# Side-chain changes in a minibinder against a DUF1993 protein

A binder at this site on the DUF1993 domain-containing protein from Chitinibacteraceae faces helices and loops in which nonpolar, acidic and basic side chains lie side by side. Covering nonpolar surface is generally favorable, but burying a polar group is costly unless a new partner replaces its water. All structures and binding outcomes here are computed predictions, not experimental measurements.

Target sequence: MFDYYQLTVPVYNRALNQLAHLLDKAAEFAAHKKISDETMLGLRLAPDMFNLTKQVQIVCDNAKYCVARLSGVTAPVHEDDEKTFADLQRRIVATQEFIESLSEHDFKDAAGKTITLSFLPDHPMSADFYLLSFVQPNFYFHLTTAYAILRSNGVDIGKQDYMGQV

Starting binder, 80 residues: GEADKRRFEELRQEAARLFNQIVENLGKDPELMARLKDSKRETMEQIKDLARSTGDPEDRKEFLSFYNQLREQADIFLDF

The two are predicted to dock like this:
């Protein structure tokens, strides 16, 4: 039986700390190069991919709704209105505040849950499949994409900035 | 109001229909897939616009919550 609290709350909190760190490095780079927040937040890895702003929003939303679905606690609504690095940092903090408000007790029934997304009503998922094969792969996809946008545009970051110290 | 709630329900059902069609057609017809993805994008934008235009603050919160979950759910298969 998985420990759904340990696999989510501290894991996401640590990863979100690294996202915040990556954005700090991006803001330093932008300030040094005299690049506006608007320009940096609008960068994308490819023309058909989401920009940096949307990548960060999706990372936060994946963590938020993952813990909400597995716990049954109602997630707060976050509006998609970020215009600056500071706005993105506030979303990360708000997301961390929500996920850190949950305790191990909130996940006591997670293993027995069936997760059905409202847009995929014919695709029920067990809690373990949802966590390990659906939401966490998506979380890391967008986190890595945010990293790649910044790295490809010259921000001085590497694997340790993404992973954190082990 | 009631008109906004009715429109929201229509958009919610259309989004679900489009997502199911996209999942059913993964890796098959690229022209169909492109059209489905365009329709999905348009439907998502209409939900966002409805949320921003609706006067009832609780309806706005409900519609934005749905829009945010839609983005989270859609992106695994459709956009990056």
């Amino acid at each position: 039986m998985f420990d759904y609290y340990q696999l989510t709350v501290p894991v996401y909190n640590r990863a979100l700390n690294q996202l915040a760190h990556l954005l700090d490095k991006a803001a330093e780079f932008a300030a040094h190069k005299k690049i506006s927040d608007e320009t940096m937040l609008g960068l994308r890895l490819a023309p058909d991919m989401f920009n940096l702003t949307k990548q960060v929003q999706i990372v936060c939303d994946n963590a938020k709704y993952c813990v909400a679905r597995l716990s049954g606690v109602t997630a707060p609504v976050h509006e998609d209105d970020e215009k600056t690095f500071a706005d993105l940092q506030r979303r990360i903090v708000a997301t961390q505040e929500f996920i850190e408000s949950l305790s191990e007790h909130d996940f006591k029934d997670a293993a027995g849950k069936t997760i059905t997304l409202s847009f995929l009503p014919d695709h029920p998922m067990s809690a373990d499949f949802y966590l390990l094969s659906f939401v966490q792969p998506n979380f890391y996809f967008h986190l890595t994409t945010a990293y790649a946008i910044l790295r490809s545009n010259g921000v001085d970051i590497g694997k340790q900035d993404y992973m954190g110290q082990v | 109001g009631e008109a906004d709630k009715r429109r929201f329900e229509e958009l919610r059902q259309e989004a679900a229909r489009l997502f199911n069609q996209i999942v059913e057609n993964l890796g098959k017809d690229p022209e169909l897939m492109a059209r489905l993805k365009d329709s999905k994008r348009e439907t998502m934008e209409q939900i966002k616009d409805l949320a921003r235009s609706t006067g009832d603050p609780e309806d706005r919160k409900e519609f934005l919550s749905f829009y945010n979950q839609l983005r989270e759910q859609a992106d695994i298969f459709l956009d990056f």

Each mutant is built from and compared with the reference, the best design so far. Its mutations carry forward only if it becomes the new reference. The first reference is the starting binder, which has no reliable placement on the target.

## 1. Position 73

The mutation Q to E at position 73 turns an amide in binder helix 3 into an acid. The original glutamine has no assignable contacts. When the change is modeled, the complex is destabilized. The mutant also lacks a reliable placement, so no interaction accounts for the decline.

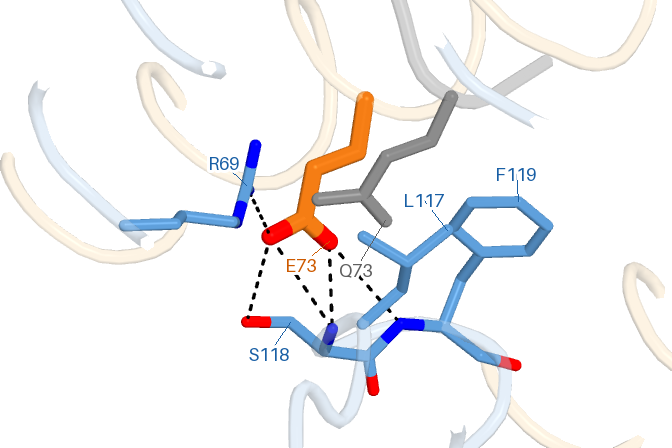
Q to E at position 73 with target R69 and L117 to F119, showing the old side chain in gray, the new in orange and target residues in blue. In every panel, a dashed line is a polar contact in that particular model; the text counts only contacts that most of the models share.

## 2. Position 72

E to L at position 72 replaces a helix 3 acid, whose partners are unknown, with a hydrocarbon. Following this mutation, the binder is predicted to bind more weakly. Its placement stays uncertain, leaving open whether the lost charge is responsible.

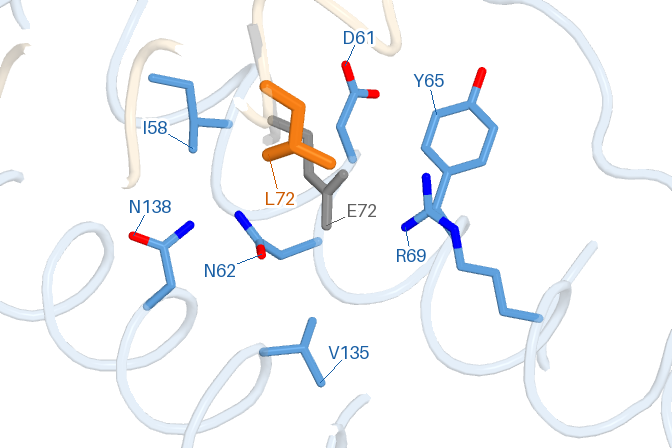
E to L at position 72 with target D61, N62, Y65 and R69.

## 3. Positions 52, 70, 76 and 77

This mutant combines R to K at position 52 in helix 2 with L to D at 70, I to A at 76 and F to L at 77 in helix 3. None of the old residues has defined contacts. The combination impairs predicted binding, and no clear complex emerges. Removing so much nonpolar surface may hurt either the fold or its association with the target.

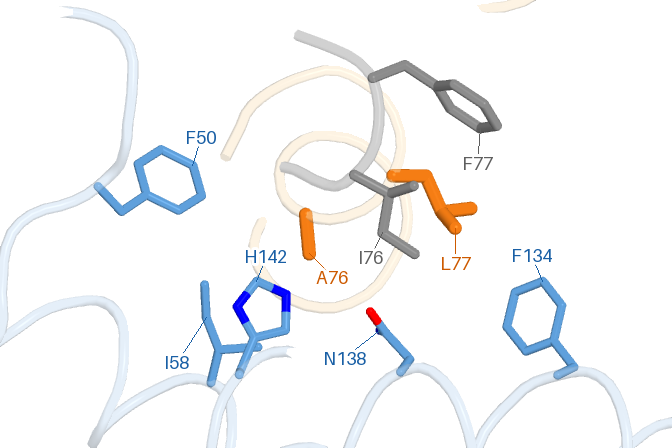
I to A at position 76 and F to L at 77, with the old binder overlaid on the new pose, near target F50, F134 and N138.

## 4. Position 68

N to L at position 68 exchanges a short helix 3 amide, with no established partner, for a nonpolar group of similar size. Against the target, the modeled mutant performs worse than the reference. Leucine cannot make side-chain hydrogen bonds, but without a dependable structure the cause is unclear.

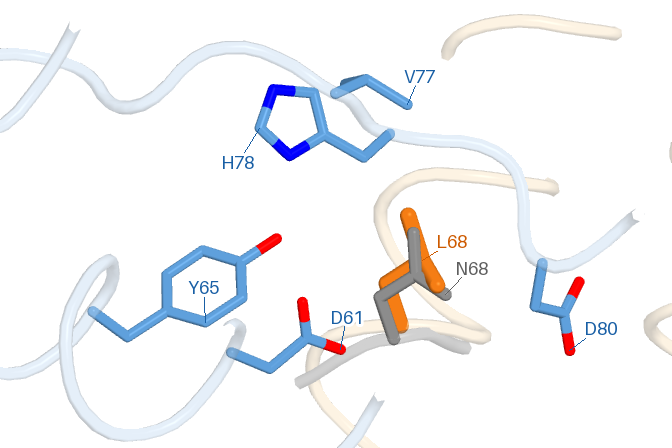
N to L at position 68 with target Y65, V77, H78 and D80.

## 5. Position 75

D to F at position 75 puts an aromatic ring in place of an acid whose contacts are undefined, late in helix 3. When this is modeled, the stability of the complex is about the same. The ring yields no settled binding mode, and the reference is kept.

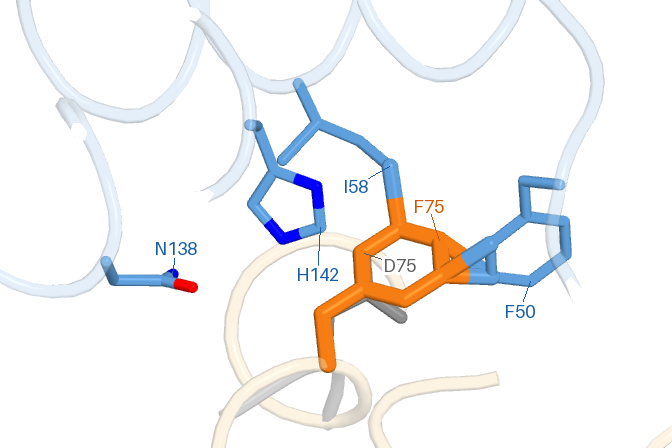
D to F at position 75 with target F50, I58, N138 and H142.

## 6. Positions 15, 16, 61 and 69

Helix 1 receives A to Y at position 15 and A to V at 16, while helix 3 receives K to I at 61 and Q to F at 69. The original contacts are unknown. With these mutations, binding is expected to weaken. The added hydrophobicity produces no trustworthy interface, and the loss cannot be assigned to one position.

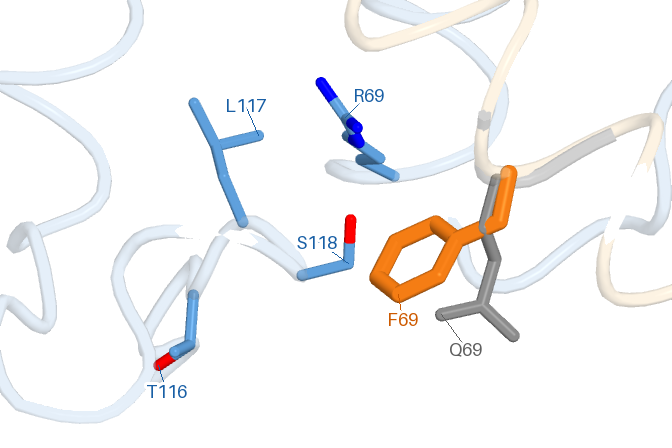
Q to F at position 69, with the old binder overlaid on the new pose, near target R69 and T116 to S118.

## 7. Positions 66, 71, 76 and 79

The mutations are F to Y at position 66, R to K at 71 and I to V at 76 in helix 3, plus D to N at 79 in the terminal loop. All replace residues without defined partners. Together these conservative changes impair predicted binding. The complex remains too uncertain to show why.

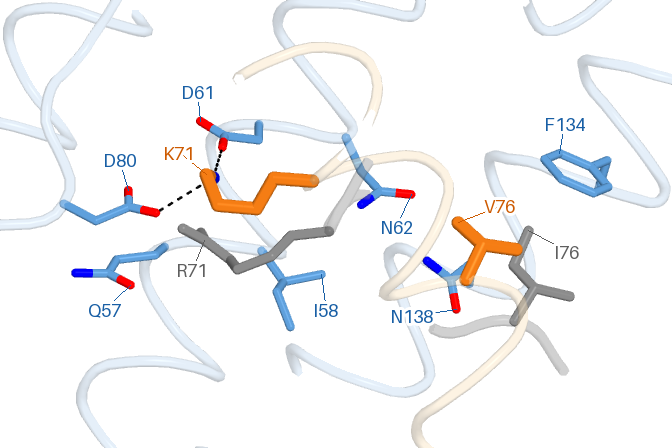
R to K at position 71 and I to V at 76 with target Q57, D61, D80 and F134.

## 8. Position 16

A to P at position 16 removes a backbone hydrogen-bond donor from helix 1, at an alanine with no assignable contacts. The modeled mutant performs on par with the reference, which is kept. Proline usually disturbs helices, and a tie between two poorly placed designs says little about whether it is tolerated.

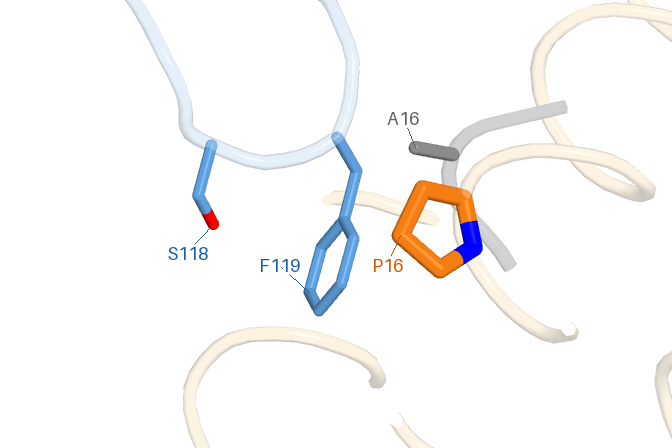
A to P at position 16 with target S118 and F119.

## 9. Position 71

R to Y at position 71 trades a flexible helix 3 cation, its partners undetermined, for a neutral ring. When the mutation is modeled, the complex is destabilized. The charge may be useful, but neither design is placed well enough to tell.

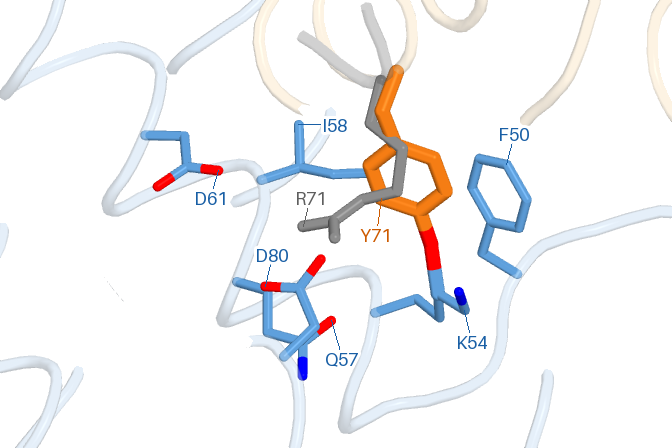
R to Y at position 71 with target Q57, I58, D61 and D80.

## 10. Position 68

N to Q at position 68 lengthens the side chain by one methylene and keeps its amide. The asparagine has no known contacts. Following this mutation, the binder is predicted to bind far more strongly, and the mutant becomes the reference.

The complex now has a well-defined arrangement, in which binder Q68 hydrogen-bonds to target D80 and the backbone of target H78. The extra reach probably lets the amide engage this loop, which would explain why neither the shorter asparagine nor the nonpolar leucine serves as well.

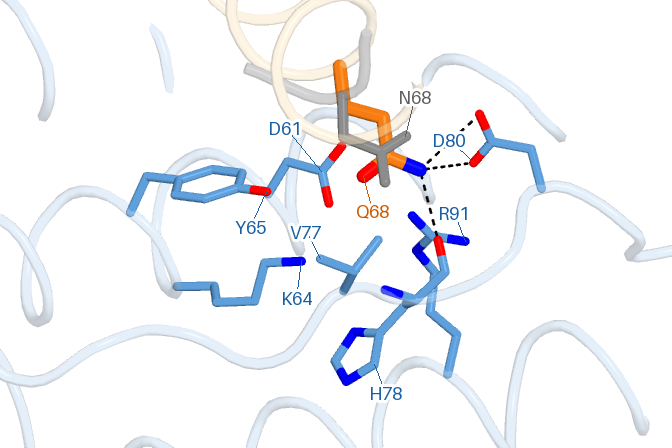
N to Q at position 68 with target Y65, V77, H78 and D80.

## 11. Positions 20, 66, 69 and 75

This mutant carries N to S at position 20, F to W at 66, Q to R at 69 and D to L at 75. In the reference, binder N20 grazes target L120, D122 and H123, and binder F66 rests on target F119. Binder Q69 lies against target Y65 and hydrogen-bonds to target R69, while binder D75 contacts target F50 and hydrogen-bonds to target H142. The set greatly impairs predicted binding.

The serine has no lasting contact, and the tryptophan only brushes target S118. The arginine keeps target Y65 and the leucine meets target F50 and I58, but both hydrogen bonds vanish, as does one from binder S65 to target Y65. Lost polar pairing and a new cation near target R69 may both contribute.

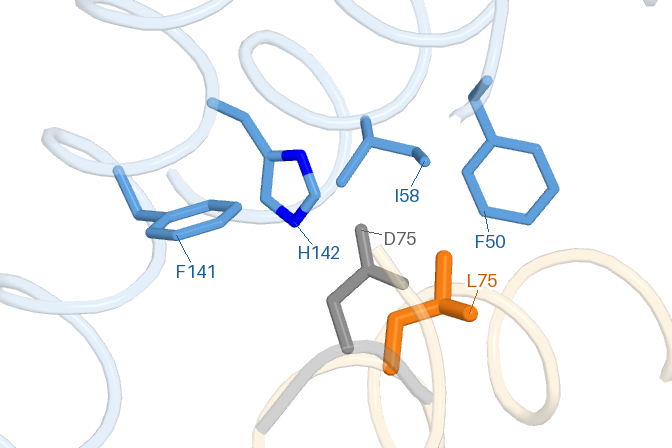
D to L at position 75 with target F50, I58, F141 and H142.

## 12. Positions 52, 60, 61 and 73

The mutations are R to H at position 52, R to H at 60, K to T at 61 and Q to L at 73. Binder R52 has no persistent contact, R60 forms a salt bridge with target E79, and K61 skims target V77. Binder Q73 lies against target L117, F119 and F134. The modeled mutant performs far worse than the reference and loses its defined placement. Removing the salt bridge is one plausible contributor among the four changes.

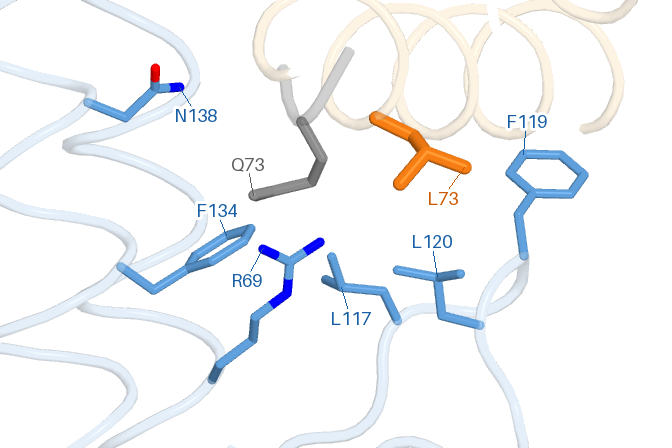
Q to L at position 73 with target R69, L117, F119 and F134.

## 13. Positions 64, 67, 68 and 76

Helix 3 takes L to I at position 64, Y to M at 67, Q to R at 68 and I to R at 76. Binder L64 covers target V77 and E79, and binder Y67 lightly meets target D80. Binder Q68 bonds to target H78 and D80, and binder I76 sits against target F134 and N138. When these mutations are modeled, the complex is strongly destabilized.

No reliable binding mode survives. Losing the amide at 68 and putting a charge beside target F134 are both likely liabilities, although their effects cannot be separated.

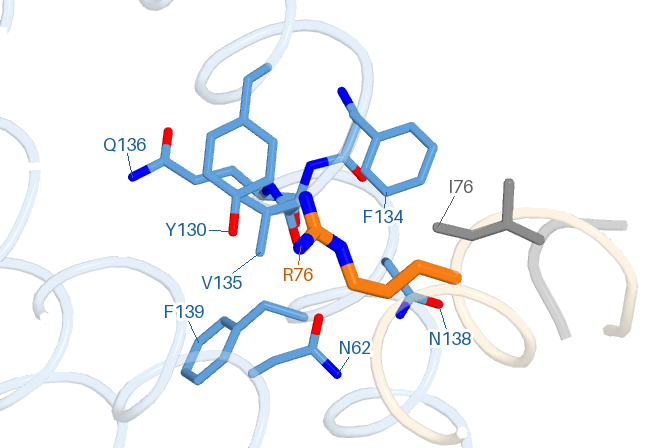
I to R at position 76, with the mutant overlaid on the reference pose, near target F134, V135 and N138.

## 14. Positions 16, 64, 73 and 75

This mutant combines A to Y at position 16, L to A at 64, Q to W at 73 and D to Y at 75. Beforehand, binder A16 and Q73 both touch target F119, binder L64 covers target V77 and E79, and binder D75 bonds to target H142. Following these mutations, predicted binding is much weaker.

Binder Y16 retains target F119, and binder W73 extends its contacts to target V135 and N138. However, the alanine scarcely reaches target V77, and binder Y75 finds no stable partner. Binder F19 also loses target L120, and binder S65 its bond to target Y65. The tryptophan's wider coverage apparently cannot offset these losses.

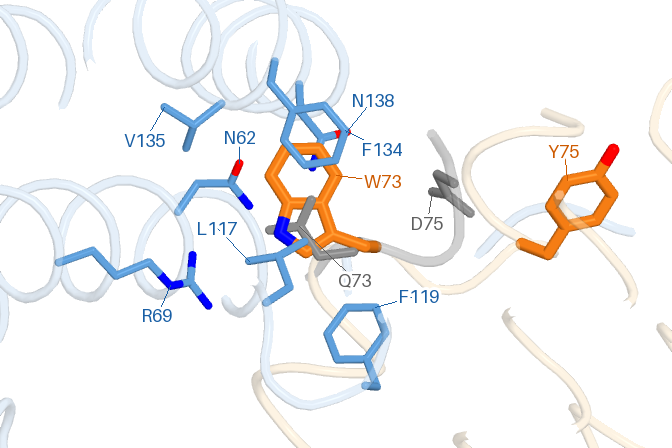
Q to W at position 73 and D to Y at 75 with target L117, F119, F134 and N138.

## 15. Positions 19, 20, 73 and 75

The mutations are F to M at position 19, N to Q at 20, Q to E at 73 and D to S at 75. Binder F19 contacts target F119 and L120, a loop that binder N20 only grazes. Binder Q73 lies against target L117, F119 and F134, and binder D75 meets target F50 and H142. The combination improves predicted binding and becomes the reference.

Binder E73 forms a salt bridge with target R69 and hydrogen-bonds to the backbone of target S118 and F119. Binder S75 fits against target I58 and H142, bonding to target N138 through its side chain and to N138 and H142 through its backbone. The methionine keeps target F119, while the new glutamine makes no steady contact. Nearby, binder V23 picks up target L120, and binder Q69 leaves target Y65 and R69 to bond with S118.

The new polar network probably underlies the gain, though no mutation is isolated. Glutamate at 73 lowers predicted binding in mutant 1, so its value may depend on Q68 or the accompanying changes.

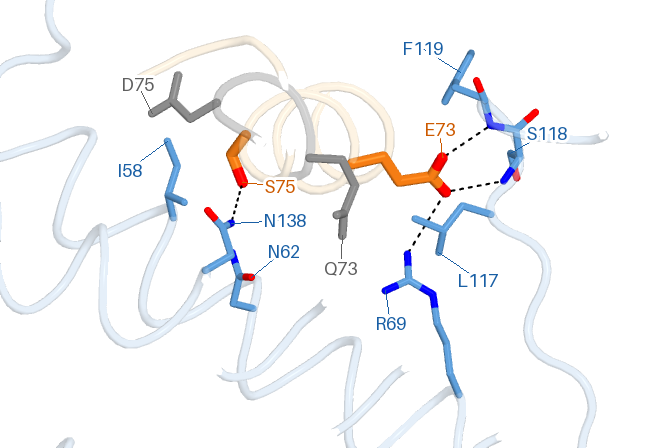
Q to E at position 73 and D to S at 75 with target I58, R69, S118, F119 and N138.

## 16. Positions 45, 68, 70 and 80

This mutant has E to Q at position 45, Q to L at 68, L to F at 70 and F to K at 80. Binder E45 brushes target K54, binder Q68 bonds to target H78 and D80, and binder L70 touches target F119. Binder F80 nestles against target D48, M49 and F141, with backbone hydrogen bonds to target F50 and Q55. The modeled mutant performs far worse than the reference.

Binder Q45 has no steady partner, and F70 still meets target F119, although binder F66 loses it. The leucine makes only glancing contacts, and the lysine retains just target D48. Losing both the amide's bonds and the terminal aromatic contacts probably loosens two separate parts of the interface.

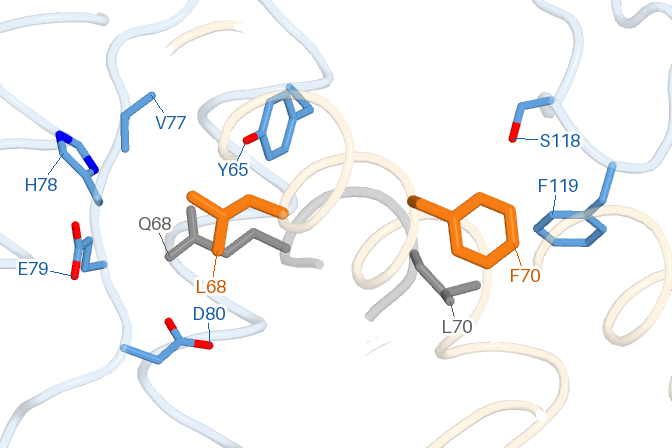
Q to L at position 68 and L to F at 70 with target H78, D80, S118 and F119.

## 17. Position 60

R to H at position 60 shortens the helix 3 side chain that forms a salt bridge with target E79. When the mutation is modeled, the complex is destabilized. The histidine touches and hydrogen-bonds to the same glutamate, but being mostly neutral it probably substitutes poorly for the ion pair. Other contacts shift too: binder S75 gains a bond to target H142, while binder Q69 loses its bond to target S118.

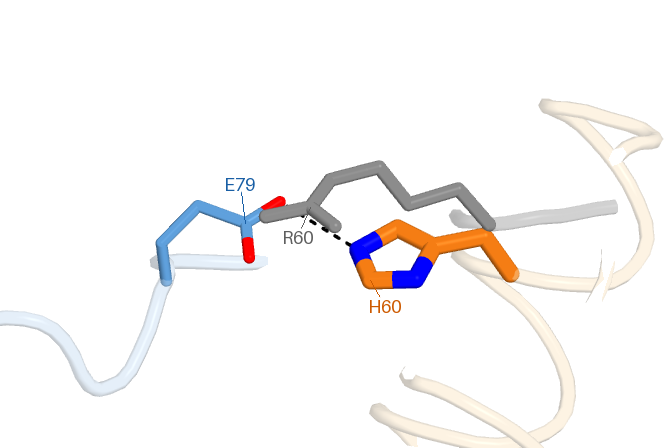
R to H at position 60 with target E79.

## What the predictions favor

The best design is mutant 15, which carries M19, Q20, Q68, E73 and S75. It has a confidently modeled interface and far better predicted binding than the start.

Final binder: GEADKRRFEELRQEAARLMQQIVENLGKDPELMARLKDSKRETMEQIKDLARSTGDPEDRKEFLSFYQQLREEASIFLDF

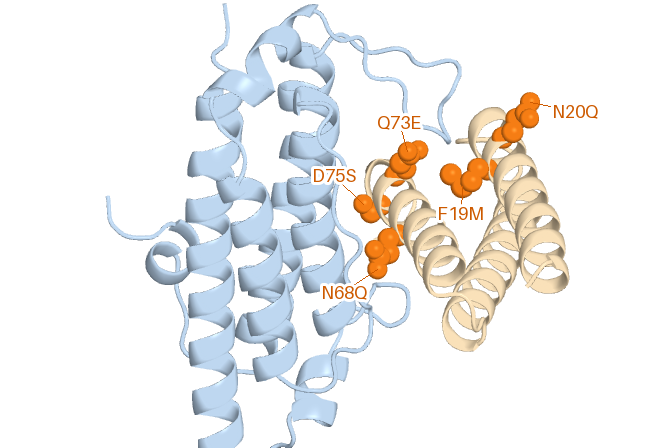
The final complex, with the target in pale blue, the binder in pale orange and side chains that differ from the start as orange spheres.

Binder helix 3 carries most of the interface. Single mutations give the clearest support for glutamine at 68, reaching target H78 and D80, and arginine at 60, pairing with target E79. The final model also places binder R71 against target D61 and D80, though close to the like charge of target R91, and binder E72 and E73 against target R69. A small polar residue at 75 appears to suit target N138 and H142.

Nonpolar binder side chains complete the site: M19, F66 and L70 on target F119, V23 and F77 on target L120, L64 on target V77, I76 on target F134, and F80 on target M49 and F141.

The predictions argue against leucine at 68 and histidine at 60. Less certainly, since the evidence comes from combined mutations or poorly placed designs, they disfavor removing the charges at 71 and 72, adding bulk at 75, shrinking 64, or putting cations at 76 and 80. Overall, they favor keeping the nonpolar contacts while giving the target's charges and loop backbones polar partners of the appropriate length.